# Changes to a nanobody against bacterial cytidine deaminase

The target was bacterial cytidine deaminase: MEISEIDLQLVKAAFKALENSYSPYSRFKVGAAVRSIDGSVFTGCNVENASYGLTICAERNAVYNMVTEGKSKIEAVAVVVDGGKIVTPCGACRQVIREFADDDCPIICSSGGDFHIFRLGQLLPDSFNPSSLQ

The starting nanobody, numbered sequentially rather than by an antibody scheme, was: QVKLQESGGGLVQPGGSLRLSCASSVPLSSFFLMGWYRQAPGKQRELVAGINSSGITAYADSVKGRFTISRDDAKNTVFLQMNSLTTEDTAVYYCNALKISGGRMYEYWGQGTQVTVSS

Predicted starting complex, target first:
């Protein structure tokens, strides 16, 4: 299996963001990176809250950073954890990504030793999306 | 201390081949990604090829089909087979390795080996 150079750089950016995770309650560090269609890269890490329902996942933070910088089309996403099994985005994060990405968008997941590449449409089939409101 | 030692560089004519080796002082399984970068004079260092612990590879577009990265975990060594060399491949080639430990990414570099393609 082969991945592109720019997707490898996206994974590296996600691992750098993981370093800043605020996860004192779970101790589960997650990093994420999104690349917009213009090549710009935006990162995020999970930020936990003592009120657990207020916790924000790494993927959503990365997408929100992208939107805050005026970009609204995702080309690729990386989600990384430090060790253990590969983790895919949670259902809420899949929906947030889908708002700005097509079903063909690669979601690259890594736990530090392995890479697995999913398409967004595999992770969130027949999704509710902007066309559903037309 | 992680040490990376490159070998195999040198002078070669256009169309020729070289094989670079990068020996690691620790098992390759301790890295999630190893690879080769190169830097030509006056240019930025760029990725040439990478390989992860599962054997997934990445290549720069300029080397696809001509270069092959491989690893031998028993010898703690990563190789770059370079075929059909052109003068555009002239650069210092650096071995690189990335490790994740304790929630931090560590990056290691070799000292570099010169590859010169000249008629």
């Amino acid at each position: 299996m082969e991945i592109s150079e720019i997707d490898l750089q996206l994974v590296k950016a996600a691992f750098k963001a993981l370093e800043n995770s605020y996860s004192p309650y779970s101790r589960f560090k997650v990093g994420a990176a999104v690349r917009s269609i213009d090549g710009s890269v935006f990162t995020g890490c999970n930020v936990e809250n003592a009120s657990y329902g207020l916790t924000i996942c790494a993927e959503r933070n990365a997408v929100y950073n992208m939107v805050t910088e005026g970009k609204s089309k995702i080309e690729a996403v990386a989600v990384v954890v430090d060790g253990g099994k590969i983790v895919t985005p949670c259902g809420a994060c899949r929906q947030v990504i889908r708002e700005f990405a097509d079903d063909d968008c690669p979601i690259i997941c890594s736990s530090g030793g392995d890479f697995h590449i999913f398409r967004l449409g595999q992770l969130l089939p027949d999704s509710f999306n902007p066309s559903s409101l037309q | 201390q992680v040490k990376l030692q490159e070998s195999g560089g040198g002078l070669v004519q256009p169309g020729g081949s070289l094989r670079l080796s990068c020996a690691s002082s620790v098992p390759l399984s301790s890295f999630f990604l190893m690879g080769w970068y190169r830097q030509a004079p006056g240019k930025q260092r760029e990725l040439v090829a990478g390989i992860n612990s599962s054997g997934i590879t990445a290549y720069a577009d300029s080397v696809k089909g001509r270069f092959t990265i491989s690893r031998d975990d028993a010898k703690n060594t990563v190789f770059l087979q370079m075929n059909s060399l052109t003068t555009e491949d002239t650069a210092v080639y650096y071995c690189n390795a990335l490790k994740i430990s304790g929630g931090r990414m560590y990056e290691y570099w070799g000292q570099g080996t010169q590859v010169t393609v000249s008629s």

Every structure and binding effect described here was predicted by computation, not measured.

## Step 1: T to E at position 57

The binder's T57, in CDR2, formed backbone-to-backbone hydrogen bonds with target M1 and I3. Introducing E was predicted to lower binding, so the starting design remained the current lead.

E57 kept those bonds. Contacts appeared elsewhere with target V11 and F115, but hydrogen bonds to K12 and E19 and packing against D82 were lost, suggesting an unfavorable shift across the interface.

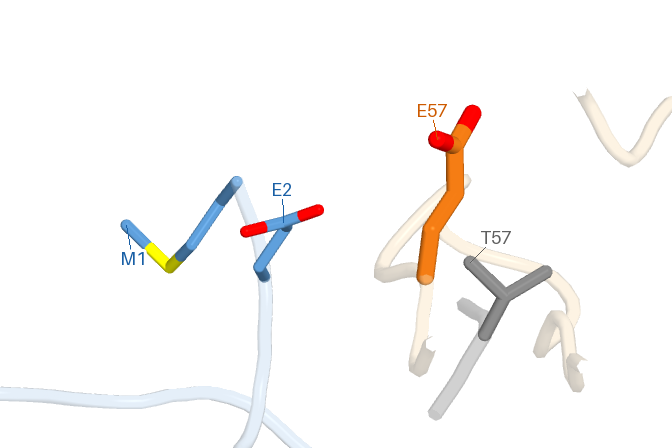
T to E at position 57 (old side chain gray, new orange), with target M1 and E2 (blue). Dashes in these pictures mark polar contacts in a single prediction; the text counts only contacts that most of the models share.

## Step 2: G to F at position 103

In CDR3, the backbone of G103 hydrogen-bonded to target D82. The predicted affinity of the F variant came out far behind the current lead, and G stayed.

No reliable bound arrangement emerged. The loop may have needed glycine's small size or backbone freedom.

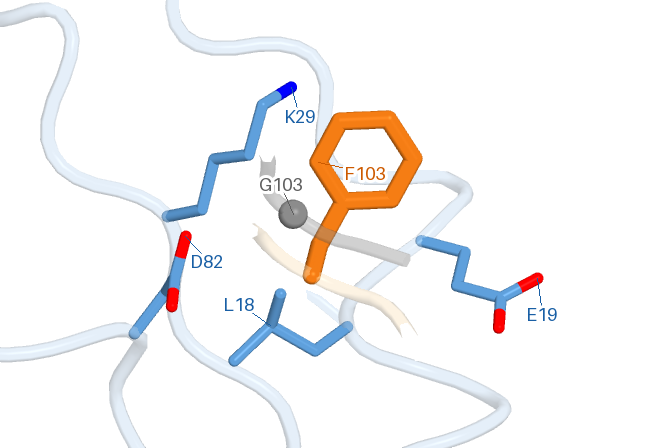
G to F at position 103, with target L18, E19, K29 and D82.

## Step 3: I to V at position 56

I56, in CDR2, rested against target M1, E2, I3 and F115. Changing it to V was predicted to leave binding about unchanged, and I was retained.

V56 lost only E2, while the binder gained hydrogen bonds to target G113 and contact with K16. The shorter side chain apparently covered the hydrophobic patch adequately.

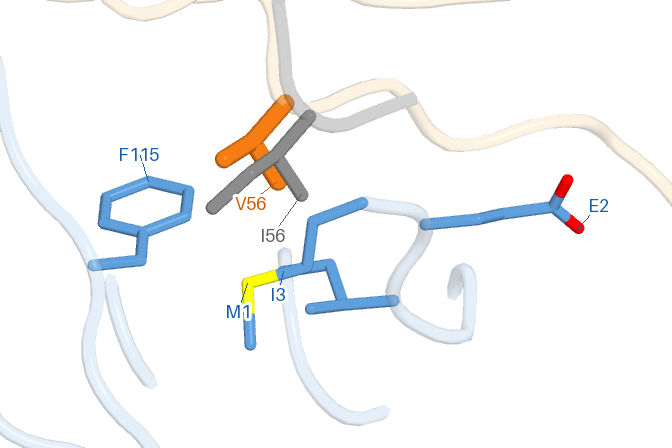
I to V at position 56, with target M1, E2, I3 and F115.

## Step 4: F to Y at position 32

F32, in CDR1, lay against target F15, G112 and F115. With Y, the binder was expected to bind much as before, so the current lead stood.

Y32 kept those neighbors, reached target G113 and hydrogen-bonded to S110. Binder N52 replaced S53 in bonding to G113. The new hydroxyl bond may only have repaid the cost of shedding water.

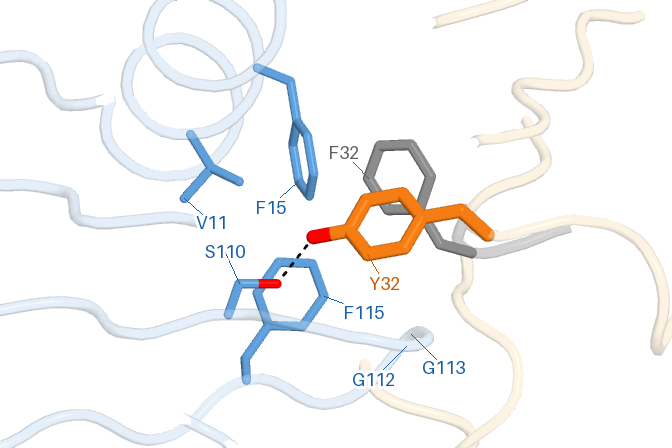
F to Y at position 32, with target F15, S110, G112, G113 and F115.

## Step 5: I to W at position 56

The binder's I56 touched the target's first three residues and F115. Introducing W lowered predicted binding, and the change was dropped.

W56 reached only M1 and F115. Since V had given up E2 harmlessly, losing I3 or accommodating the bulky ring was the likelier cause.

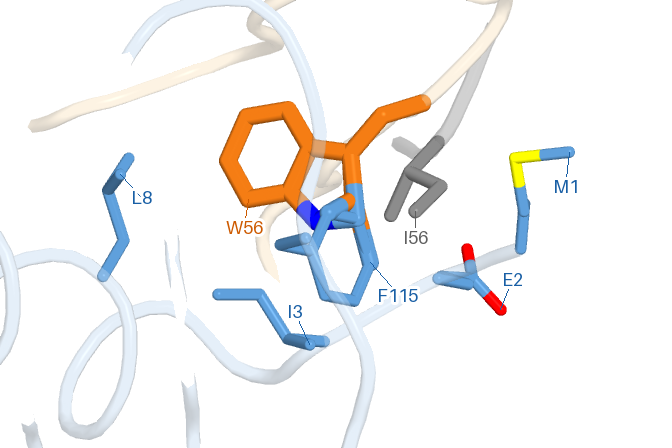
I to W at position 56, with target M1, E2, I3, L8 and F115.

## Step 6: G to D at position 103

The binder's G103 met target D82 through a backbone hydrogen bond. Set against the current lead, the D variant fell far behind in computed affinity and was discarded.

The complex could not be modelled with confidence. Repulsion from D82 was plausible, but uncharged F had also fared badly, pointing to the loss of glycine itself.

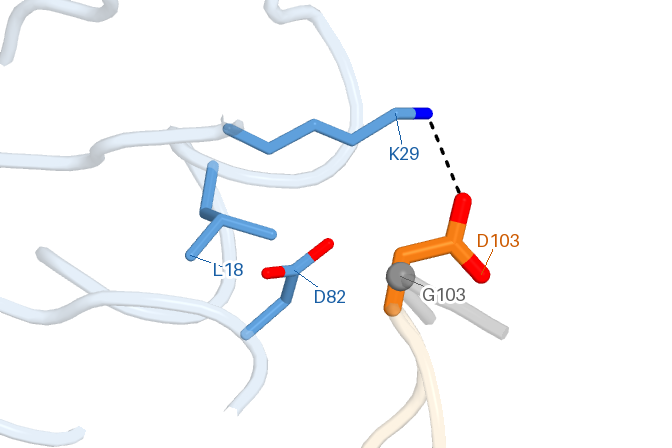
G to D at position 103, with target L18, K29 and D82.

## Step 7: G to N at position 55

G55, in CDR2, only grazed target M1. Changing it to N was predicted to make the nanobody neither a better nor a poorer binder, and G stayed.

N55 was similarly peripheral, probably too far out to contribute.

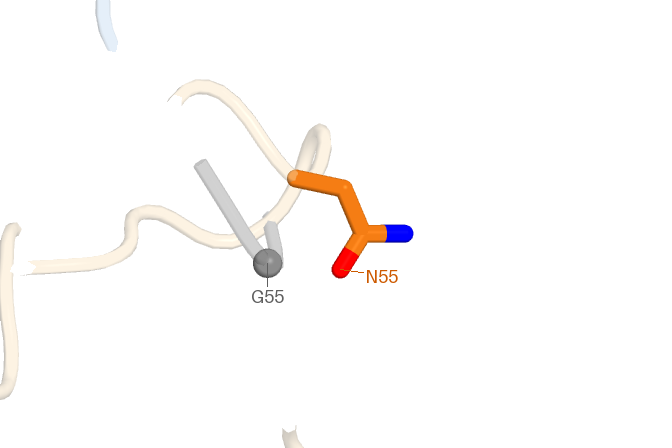
G to N at position 55, with no target residue near enough to draw.

## Step 8: S to N at position 54

S54, in CDR2, hydrogen-bonded to target D114. With N, the binder was expected to hold the target about as before, and the change was not kept.

N54 bonded to D114 too, one small polar side chain apparently standing in for another.

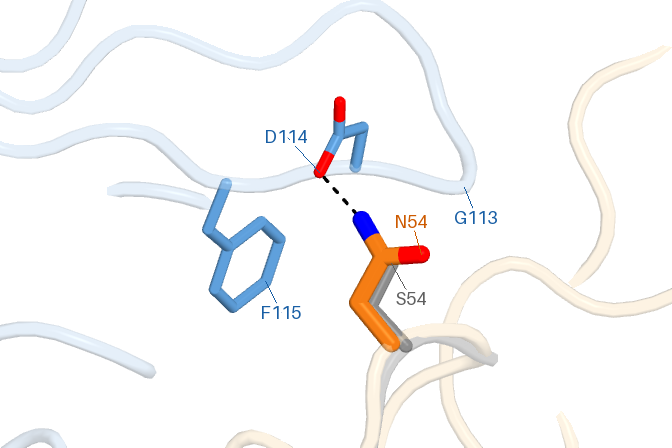
S to N at position 54, with target G113, D114 and F115.

## Step 9: F to I at position 32

The ring of binder F32 contacted target F15, G112 and F115. Introducing I was predicted to raise binding, and this variant became the current lead.

I32 kept F15 and G112 and exchanged F115 for G113. Binder N52 and S53 also settled against G113, with N52 bonding to its backbone. That bond had appeared before without benefit, so the gain more likely reflected a closer fit around the smaller side chain.

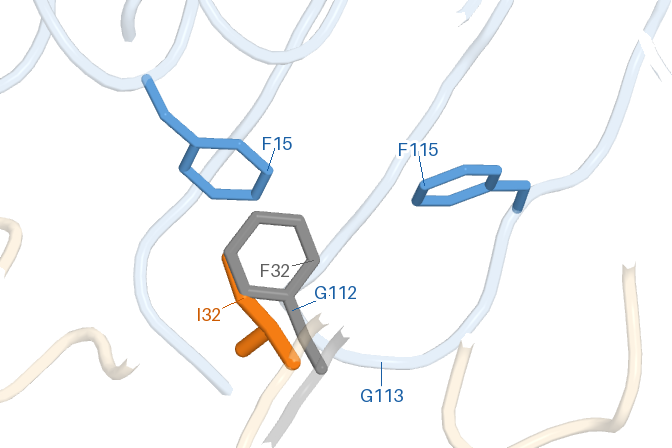
F to I at position 32, with target F15, G112, G113 and F115.

## Step 10: I to M at position 56, T to I at position 57, I to Y at position 100

In the current lead, I56 touched target M1, I3 and F115, T57 paired with the backbone of M1 and I3, and CDR3's I100 met target F15 and D82. The predicted affinity of the triple variant came out far behind, and none of its changes was kept.

M56 traded target M1 for L8, I57 preserved the backbone bonds, and Y100 traded target F15 for L18. CDR2 also lost packing against G113 and its bond to D114. These losses may have mattered, but no single change could be blamed.

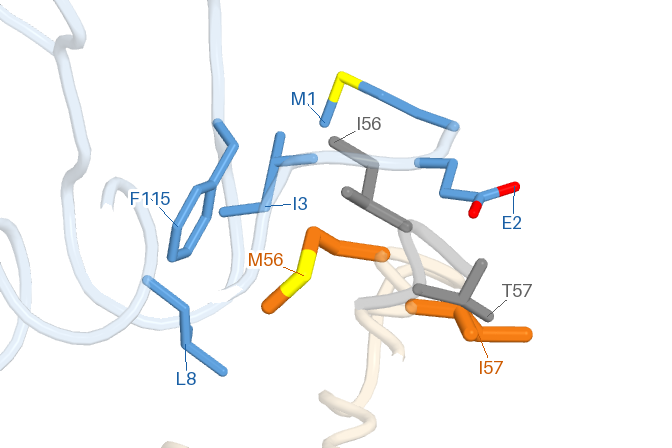
I to M at position 56 and T to I at position 57, with target M1, I3, L8 and F115.

## Step 11: N to S at position 52

N52, in CDR2, sat against target G113 and F115 and hydrogen-bonded to the G113 backbone. Changing it to S was predicted to give a better binder, which became the current lead.

S52 preserved those contacts. Binder S53 let go of G113, while S54 switched its hydrogen bond from target D114 to the G113 backbone. The shorter side chain perhaps let CDR2 sit more comfortably along this target loop.

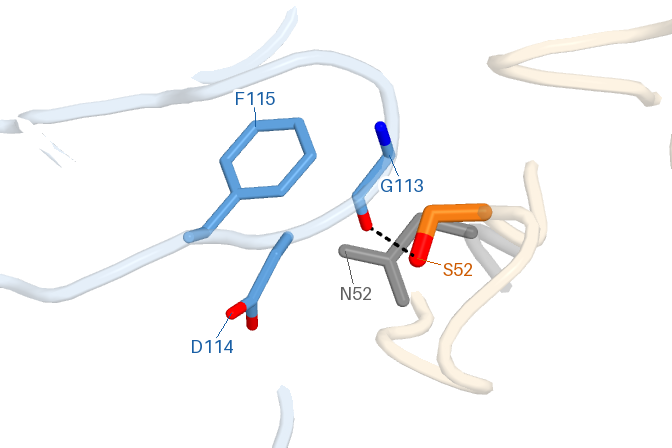
N to S at position 52, with target G113, D114 and F115.

## Step 12: S to Y at position 54

The binder's S54 now bonded to the backbone of target G113. With Y, modelled binding stayed about the same, and S was retained.

Y54 instead leaned on target G113 and D114, the packing possibly offsetting the lost bond.

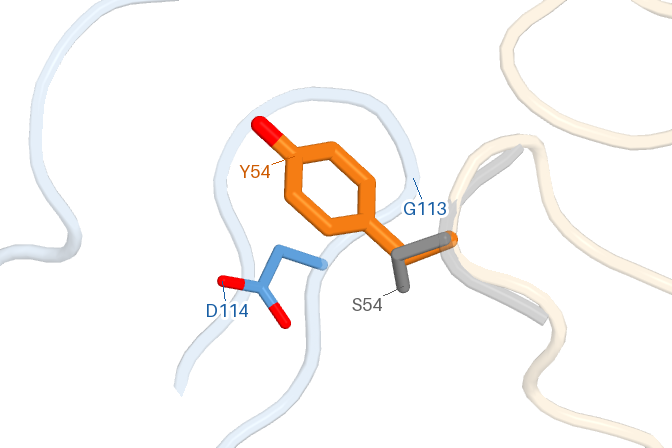
S to Y at position 54, with target G113 and D114.

## Step 13: L to I at position 33, I to V at position 56, L to D at position 98

L33 in CDR1 touched target L8 and K12, I56 in CDR2 touched M1, I3 and F115, and L98 in CDR3 lay against K12. Introducing the three changes raised predicted binding, and all entered the current lead.

I33 and V56 kept their predecessors' contacts. D98 formed a salt bridge with target K12, replacing one from binder E107. Binder N96 gained a hydrogen bond to K12, and framework L47 reached target Q9. Better polar pairing around the lysine was a plausible explanation, although D98 was never tried alone.

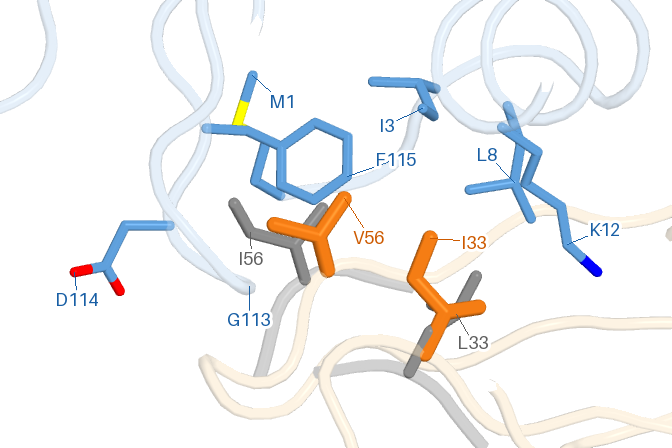
I to V at position 56 and L to I at position 33, with target M1, I3, L8, K12 and F115.

## Step 14: R to Y at position 104

R104, in CDR3, made only glancing contact with target E19. The Y variant came out roughly even with the current lead in predicted affinity, so R stayed.

Y104 rested against E19, but a ring beside a carboxylate probably offered little.

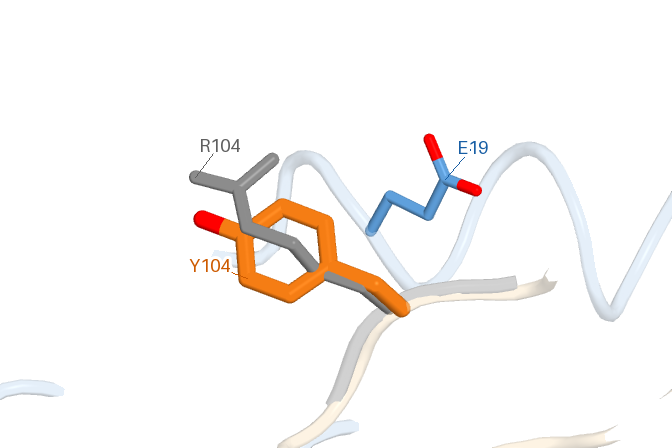
R to Y at position 104, with target E19.

## Step 15: I to R at position 33

The binder's I33 nestled against target L8 and K12. Changing it to R was predicted to leave a far poorer binder, and I was kept.

No dependable bound structure was obtained. A long, positive side chain would presumably suit neither hydrophobic L8 nor the like charge of K12.

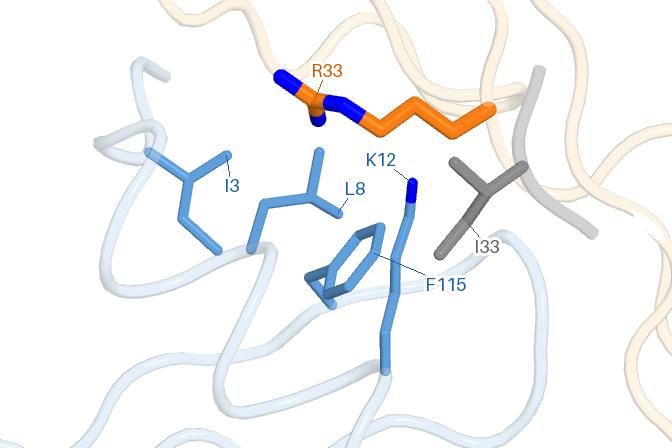
I to R at position 33, with target I3, L8, K12 and F115.

## Step 16: M to L at position 105

M105, in CDR3, touched target F15 and bonded through its own backbone to E19. With L, the binder was expected to bind much as before, and the current lead stood.

L105 kept both interactions and added target K16, suggesting that either hydrophobic side chain could serve.

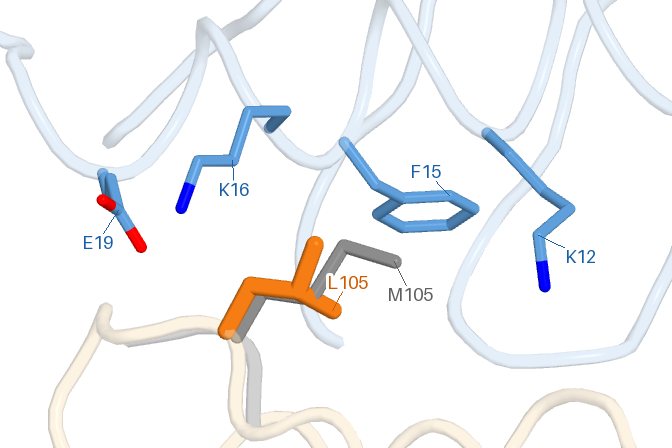
M to L at position 105, with target K12, F15, K16 and E19.

## The resulting design

The best design came from step 13 and was predicted to bind far better than the start, with a confidently modelled interface. It carried the new residues I32, I33, S52, V56 and D98.

Its sequence was: QVKLQESGGGLVQPGGSLRLSCASSVPLSSFIIMGWYRQAPGKQRELVAGISSSGVTAYADSVKGRFTISRDDAKNTVFLQMNSLTTEDTAVYYCNADKISGGRMYEYWGQGTQVTVSS

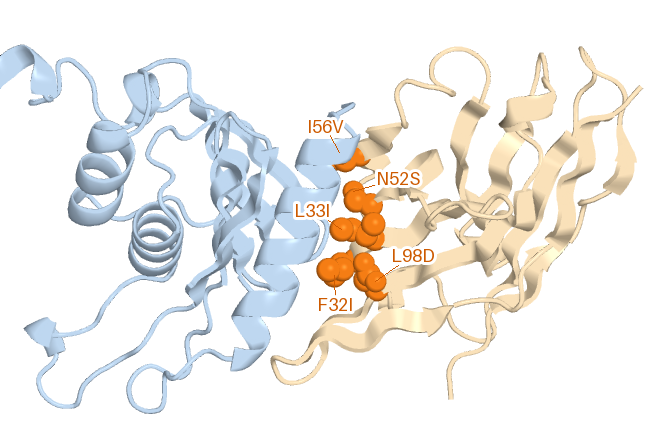
The final complex, with the target pale blue, the binder pale orange and the changed side chains as orange spheres.

## What this target wanted from a binder

The predictions favored medium-sized aliphatic side chains on the target's hydrophobic surfaces: binder I32 and I100 at F15, I or L at position 33 against L8, and I or V at position 56 against M1, I3 and F115.

Among polar contacts, they favored a small S52 beside the backbone of target G113 and, within a combined change, an acidic D98 joining binder Y37 and N96 around target K12. Backbone hydrogen bonds tied binder T57 to target M1 and I3, G103 to D82, and M105 to E19. Framework K64 paired with target E2, though it was never varied.

Binder positions 54, 55, 104 and 105 tolerated the changes tried without clear gain. The predictions argued against E at 57 and W at 56, and strongly against replacing G103, placing R at 33, or combining M56, I57 and Y100.